# Side chains at the interface of a minibinder and an AP2/ERF domain protein

The target is an AP2/ERF domain protein from Pontosvirinae.

Target sequence: MSKLVCGVGVNDSDSPVCDCPYYTRWASMLNRCYGGRKVSHDDCEVCEDWKTFSNFKDWMKNQDWKHLELDKDLRVPNSRTYSPDTCMFIPQRINTMFVGMRTPRGKYPVGVRKLGGKRNKPYSASCFYEGKRTYLGSFTSPEEAAEAYLEHKQQLAYKEAVNTSNPLLRDALLKYINSGELKI

Starting minibinder sequence: QSSKRTRQLRILAQMLGMPVDEPEDLDAAYEAVKEFIEAKFSGKDRERLLAIAREAYEAAKAH

Backbone model:
Amino acid sequence: MSKLVCGVGVNDSDSPVCDCPYYTRWASMLNRCYGGRKVSHDDCEVCEDWKTFSNFKDWMKNQDWKHLELDKDLRVPNSRTYSPDTCMFIPQRINTMFVGMRTPRGKYPVGVRKLGGKRNKPYSASCFYEGKRTYLGSFTSPEEAAEAYLEHKQQLAYKEAVNTSNPLLRDALLKYINSGELKI
Amino acid sequence: QSSKRTRQLRILAQMLGMPVDEPEDLDAAYEAVKEFIEAKFSGKDRERLLAIAREAYEAAKAH
């Protein structure tokens, strides 16, 4: 009896899946939704068709996926479901732009830290992007620092929207910027 | 308070490297960004940036 991938996935491939980029992406998606460890993905799911590997593979073969990451959140904000209607492949740098904005990882919002010692402005904001960390200033409150971080991320999103040749990605970025943020 | 309706246009202006003296009036902020784009960019880049600025303006008006 064949074992289901992450308890739900049917691998109907008739050839080895070692080094298969379609299988790798499919299995990673299932693990995010149904794997044993739950972080910020407690309520995500995969559409019924994509629980069968060949259906996901057929969709992915028609996408520009090389050197890009599968994302369900940018095209349809706050989507719970991986599906052909919610997903797109995006550059890693864009995928990581939104990490932690919905689920803070510590005491302070993403990009904000409290500086040690006595200071008039103890909260700093910084942003990591394209391999570089940019200092955005020091502030009297964590809320001011978080706003500086958000504004910087939106400037980066404008830059990406101007430069991309993918109209679907451009529209998703502009929707994010113009709505004020992804919904929490 | 001054940045509420003009926030998206201010952020776009900052990305463009435009001087940071934005008007509080939404129409004036839009015209300033539009004028800067028309002066500094040409061809396809100008067209794309004007469309982006128009979308930011229309989104702010709908608020």
């Amino acid at each position: 009896m064949s074992k289901l991938v992450c308890g739900v996935g049917v691998n109907d491939s008739d050839s080895p899946v070692c080094d298969c980029p379609y299988y790798t992406r499919w299995a990673s998606m299932l693990n995010r939704c149904y794997g044993g460890r739950k972080v910020s993905h407690d309520d995500c799911e995969v559409c019924e068709d994509w629980k069968t590997f060949s259906n996901f593979k057929d969709w992915m073969k028609n996408q520009d996926w090389k050197h890009l990451e599968l994302d369900k959140d940018l095209r349809v904000p706050n989507s719970r479901t991986y599906s052909p209607d919610t997903c797109m492949f995006i550059p890693q740098r864009i995928n990581t732009m939104f990490v932690g904005m919905r689920t803070p990882r510590g005491k302070y919002p993403v990009g904000v830290r409290k500086l040690g010692g006595k200071r008039n402005k103890p909260y700093s904001a910084s942003c990591f992007y394209e391999g570089k960390r940019t200092y955005l200033g020091s502030f009297t409150s964590p809320e001011e620092a978080a706003e500086a971080y958000l504004e910087h991320k939106q400037q980066l999103a404008y830059k990406e929207a101007v430069n991309t040749s993918n109209p679907l990605l451009r529209d998703a970025l502009l929707k994010y910027i113009n709505s004020g943020e992804l919904k929490i | 308070q001054s940045s509420k309706r003009t926030r998206q246009l201010r952020i776009l202006a900052q990305m463009l490297g435009m001087p940071v003296d934005e008007p509080e009036d939404l129409d004036a902020a839009y015209e300033a960004v539009k004028e800067f784009i028309e002066a500094k960019f040409s061809g396809k880049d100008r067209e794309r940036l004007l469309a982006i600025a128009r979308e930011a303006y229309e989104a702010a008006k709908a608020h």

All the structures and binding effects described here are predicted by computation, and none has been measured.

## Helix 3 beside the target's Tyr158 and Val162

The first mutant puts leucine in place of the binder's Ala56, and predicted affinity falls sharply. In the parent sequence, meaning the best design so far, this alanine sits on helix 3 and only grazes the target's Tyr158 and Asn178. Such light contact can mean that there is a gap to fill, or that only a small residue fits. The mutant has no reliably modelled position on the target, so its contacts are unknown, but leucine may need more room than the site offers. Alanine stays.

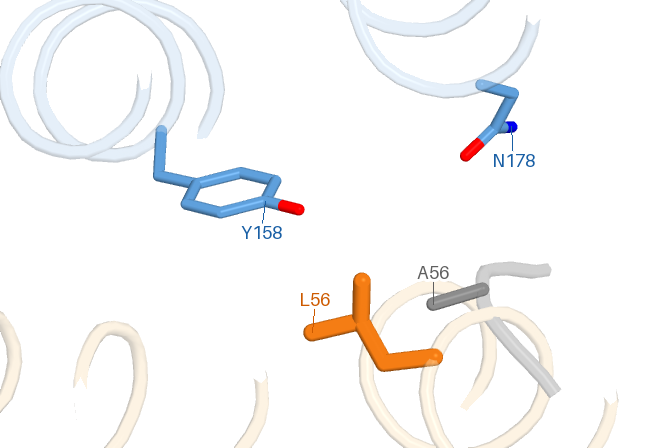
Leucine in place of the binder's Ala56, with the old side chain in gray, the new one in orange and the target's Tyr158 and Asn178 in blue. Here and below, any dashes link polar atoms that lie close in one sampled model; the text counts only contacts that most of the models share.

Tyrosine in place of Arg48, also on the binder's helix 3, is predicted to impair binding severely. The arginine donates a hydrogen bond to the backbone of the target's Val162 and rests against both Val162 and Arg170. Having two positive charges so close looks like a liability, and tyrosine removes one of them, yet the mutant yields no dependable complex. Arginine's reach and its backbone hydrogen bond probably outweigh any repulsion, and the parent sequence keeps it.

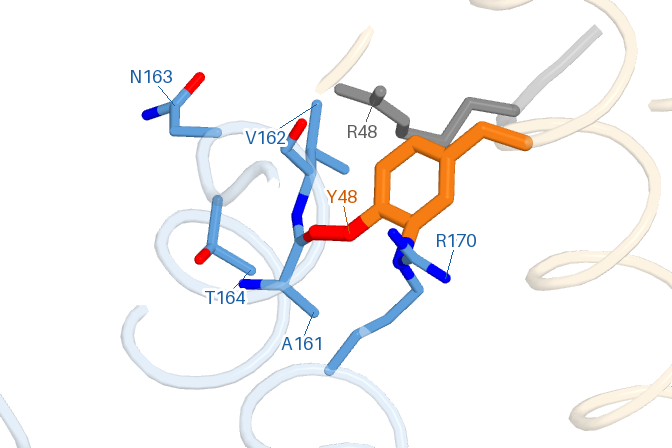
Tyrosine in place of the binder's Arg48, shown with the target's Ala161 to Thr164 and Arg170.

## The glutamines of helix 1

With glutamate in place of the binder's Gln8, predicted affinity drops a long way. The glutamine lies against the target's Ile177, whereas the mutant cannot be placed with any certainty. Glutamate has nearly the same shape, but it is negatively charged and its side chain cannot donate a hydrogen bond. The cost of shielding that charge from water beside a hydrophobic residue is one plausible explanation. The mutation is not kept.

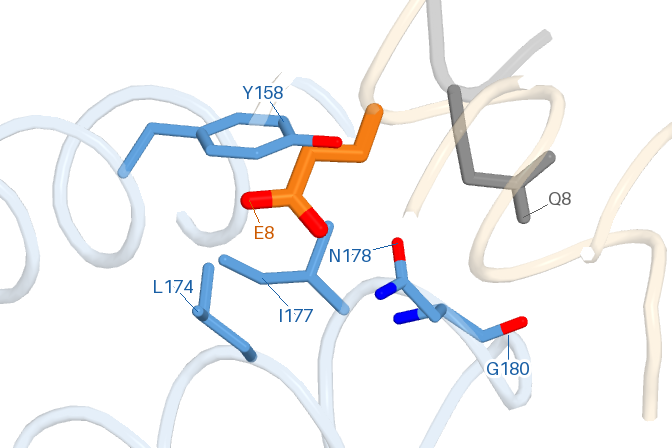
Glutamate in place of the binder's Gln8, overlaid on the parent's pose near the target's Tyr158, Leu174 and Ile177.

Histidine in place of the binder's Gln14 also brings a large fall in predicted affinity. Gln14 both leans on the target's Gln155 and forms a hydrogen bond with it, a natural pairing because each amide offers a donor and an acceptor. No trustworthy bound arrangement emerges with histidine. Its ring can form hydrogen bonds too, but may be unable to present them at the same distance and angle. Glutamine remains.

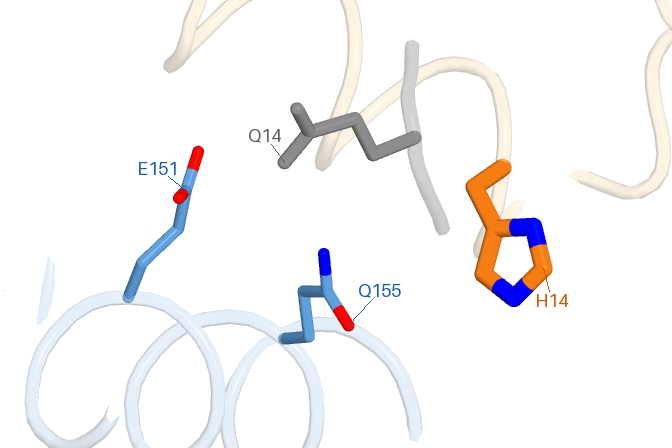
Histidine in place of the binder's Gln14, beside the target's Glu151 and Gln155.

The next mutant carries methionine in place of the binder's Gln8 and is predicted to impair binding, though less than glutamate does. A flexible hydrophobic side chain would seem a good partner for the target's Ile177, which the glutamine touches. However, the modelled complex is too uncertain to show such a contact. The result suggests that hydrophobicity alone does not replace what the amide provides, and the parent sequence is unchanged.

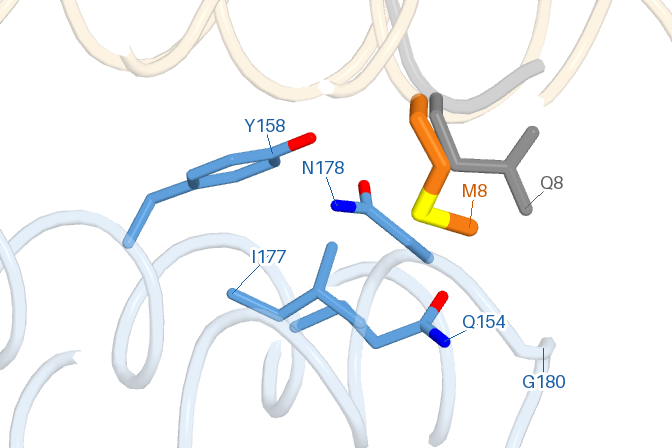
Methionine in place of the binder's Gln8, superimposed on the parent's pose among the target's Gln154, Tyr158 and Ile177.

When lysine stands in place of the binder's Gln8, predicted affinity falls steeply. Again there is no reliable pose to compare with glutamine's contact on the target's Ile177. Since both a negative and a positive side chain do badly here, a simple preference for one charge is unlikely. The site seems instead to suit a neutral, polar group, and Gln8 is retained.

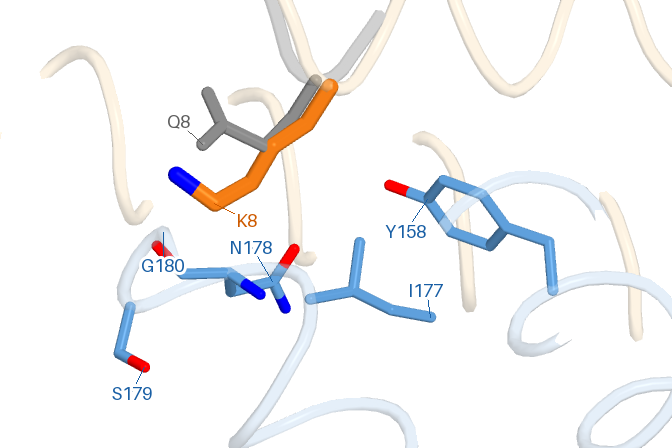
Lysine in place of the binder's Gln8, set onto the parent's pose with the target's Tyr158 and Ile177 to Gly180.

## Across the binding faces of helices 1 and 3

Alanine in place of the binder's Glu55 is predicted to impair binding greatly. This helix 3 glutamate lies against the target's Leu174, a reminder that a charged side chain also has methylene groups with which to pack. Alanine cuts most of the side chain away, and the mutant's placement becomes uncertain. Lost cover for that leucine could account for the fall, although the change in charge may also matter. Glu55 stays.

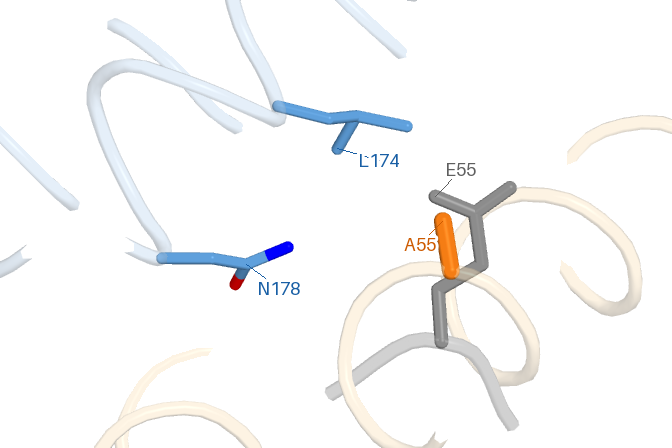
Alanine in place of the binder's Glu55, with the target's Leu174 and Asn178.

On the binder's helix 1, histidine in place of Arg10 makes predicted affinity fall heavily. The arginine forms a salt bridge with the target's Glu151. Histidine is shorter and mostly uncharged at neutral pH, so it is unlikely to sustain that pairing. This remains an inference, because the mutant has no well-defined binding position. The parent sequence keeps its arginine.

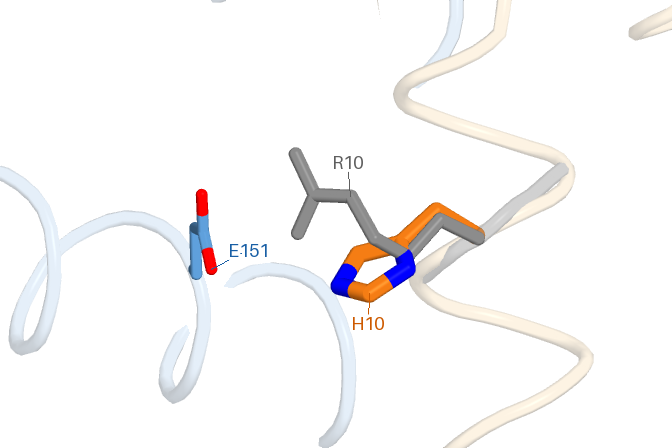
Histidine in place of the binder's Arg10, overlaid on the parent's pose opposite the target's Glu151.

Phenylalanine in place of the binder's Ala56 gives a large loss of predicted affinity. Where alanine just brushes the target's Tyr158 and Asn178, an aromatic ring might in principle stack on the tyrosine, but no credible complex results. Together with the leucine mutant, this points to a space too tight for a bulky hydrophobic group. The mutation is set aside.

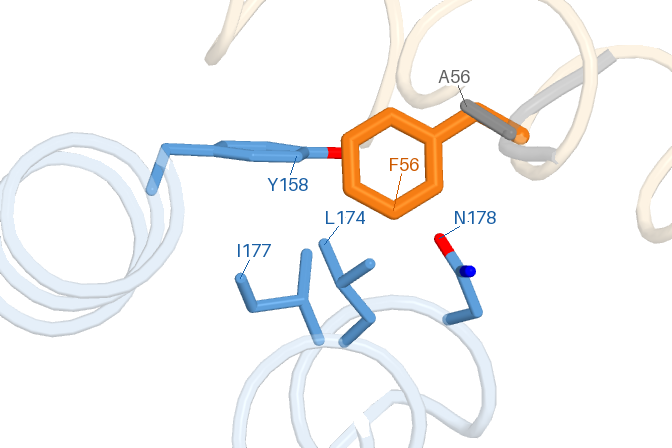
Phenylalanine in place of the binder's Ala56, superimposed on the parent's pose with the target's Tyr158, Leu174, Ile177 and Asn178.

A mutant with tryptophan in place of the binder's Met15 is predicted to bind far more weakly. From helix 1, methionine nestles against the target's Gln155, Tyr158 and Lys159. Its unbranched chain can bend to follow that surface, whereas tryptophan's broad, rigid rings cannot. A mismatch of shape is therefore a reasonable reading, though the mutant's pose is too doubtful to confirm it. Met15 is kept.

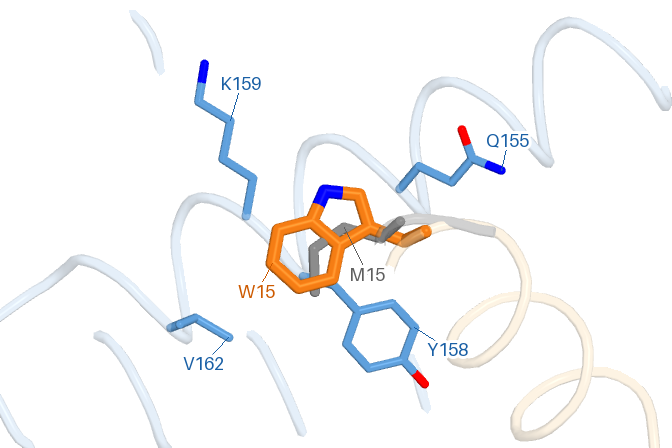
Tryptophan in place of the binder's Met15, among the target's Gln155, Tyr158, Lys159 and Val162.

Predicted affinity falls with lysine in place of the binder's Arg10, though not as far as with histidine. Lysine preserves the positive charge that pairs with the target's Glu151, yet this mutant also lacks a dependable pose. Charge thus appears to be only part of the requirement. Arginine reaches farther, and its flat guanidinium group can engage both oxygens of a carboxylate. The parent sequence is still the starting one.

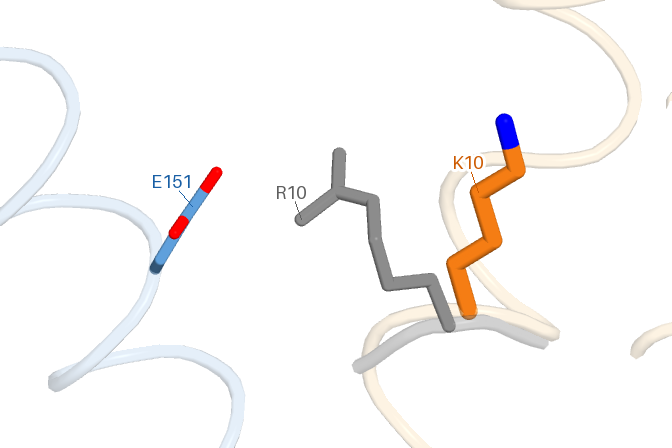
Lysine in place of the binder's Arg10, shown with the target's Glu151.

Threonine in place of the binder's Ala56 is predicted to improve binding greatly. Alanine's faint contact with the target's Tyr158 and Asn178 gives way to a hydrogen bond with Tyr158. Threonine is only modestly larger than alanine and carries a hydroxyl group, so it can probably reach the tyrosine without the crowding suspected for leucine and phenylalanine. All three results fit a site that is compact and has a polar partner within reach. Thr56 joins the parent sequence.

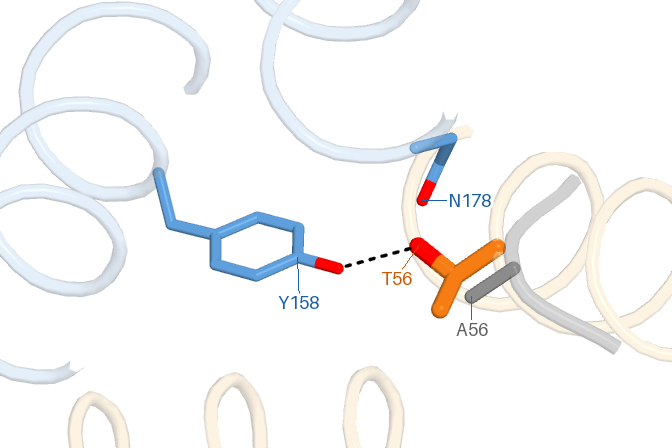
Threonine in place of the binder's Ala56, next to the target's Tyr158 and Asn178.

On this new background, arginine in place of the binder's Asp45 makes predicted affinity rise further. The short aspartate on helix 3 has no consistent contact with the target, while arginine forms a hydrogen bond to the target's Asn163. The longer side chain seems to extend the interface at its edge, although the reversal of charge could contribute as well. The parent sequence now carries both Arg45 and Thr56.

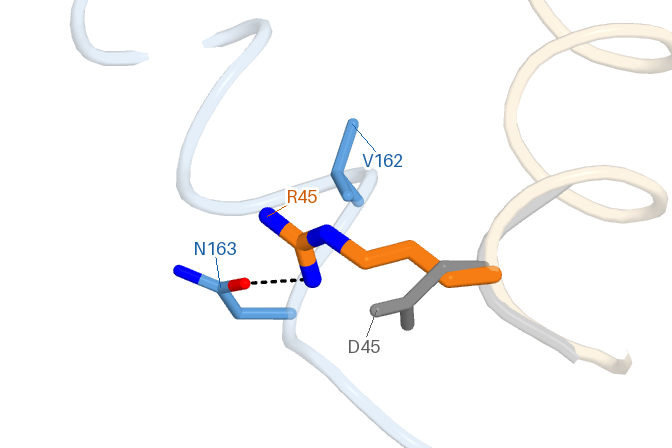
Arginine in place of the binder's Asp45, near the target's Val162 and Asn163.

## Helix 1 against the target's Tyr158

Phenylalanine in place of the binder's Gln8 is predicted to impair binding severely. In the current parent sequence, Gln8 forms a hydrogen bond to the backbone of the target's Ile177, and its own backbone forms one with the target's Tyr158. Phenylalanine keeps the bond to Tyr158 and settles against the target's Gln154, Asn178 and Gly180, but the bond to Ile177 disappears. The added packing apparently fails to make up for it. Like the results with glutamate, methionine and lysine, this fits a preference for a neutral amide, and Gln8 stays.

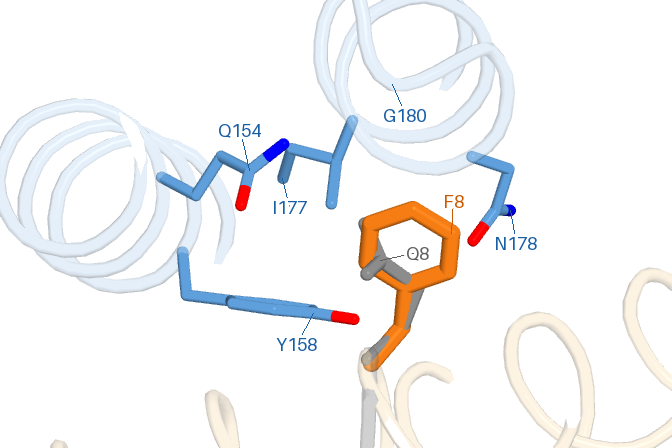
Phenylalanine in place of the binder's Gln8, with the target's Gln154, Tyr158, Ile177, Asn178 and Gly180.

With phenylalanine in place of the binder's Leu12, predicted affinity is essentially unchanged. Either side chain presses against the target's Tyr158. Elsewhere, the binder's Gln8 loses its backbone hydrogen bond to that tyrosine, and the binder's Ile52 no longer touches the target's Ala161. The larger ring may compensate for these losses, but the contacts alone do not explain the even result. The parent sequence keeps Leu12.

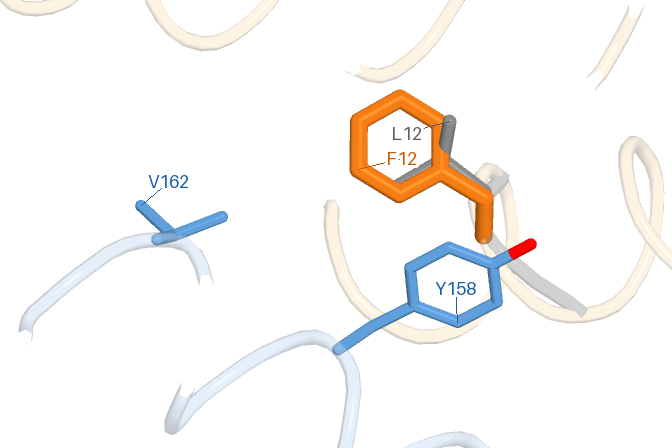
Phenylalanine in place of the binder's Leu12, beside the target's Tyr158 and Val162.

## The interface as a whole

The best design in the series has threonine in place of Ala56 and arginine in place of Asp45. Its predicted affinity is far above that of the starting sequence, and its interface is modelled with confidence.

Final minibinder sequence: QSSKRTRQLRILAQMLGMPVDEPEDLDAAYEAVKEFIEAKFSGKRRERLLAIARETYEAAKAH

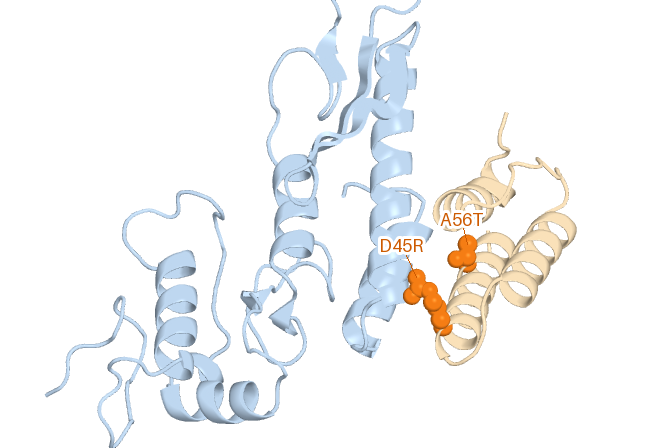
The whole final complex, with the target in pale blue, the binder in pale orange and the binder's Arg45 and Thr56 side chains as orange spheres.

The predictions favor a binder that lays two helices around the target's Tyr158. The binder's Ile11, Leu12, Met15 and Ile52 form a hydrophobic core on that residue, while Leu49 and Ile52 cover the target's Val162. Of these binder positions, only 12 and 15 are varied here: the first accepts leucine or phenylalanine, and the second strongly prefers flexible methionine to tryptophan.

Around the core, the predictions favor polar side chains of particular lengths and shapes. On the binder's helix 1, these are arginines at 7 and 10 for the target's acidic Glu147 and Glu151, and glutamines at 8 and 14 for the target's Ile177 backbone and Gln155. On helix 3, they are a compact threonine at 56 for the target's Tyr158, long arginines at 45 and 48 for the target's stretch from Val162 to Thr164, and a glutamate at 55 that reaches the target's Leu174.

The changes to avoid, by the same predictions, are bulky hydrophobic residues at binder position 56, charged or hydrophobic ones at 8, histidine at 10 or 14, and even lysine at 10. Nearby like charges are not reason enough to replace a residue: in the final model the binder's Arg48 and Glu55 sit close to the target's Arg170 and Asp171, yet tyrosine at 48 and alanine at 55 each lower the starting sequence's predicted affinity sharply.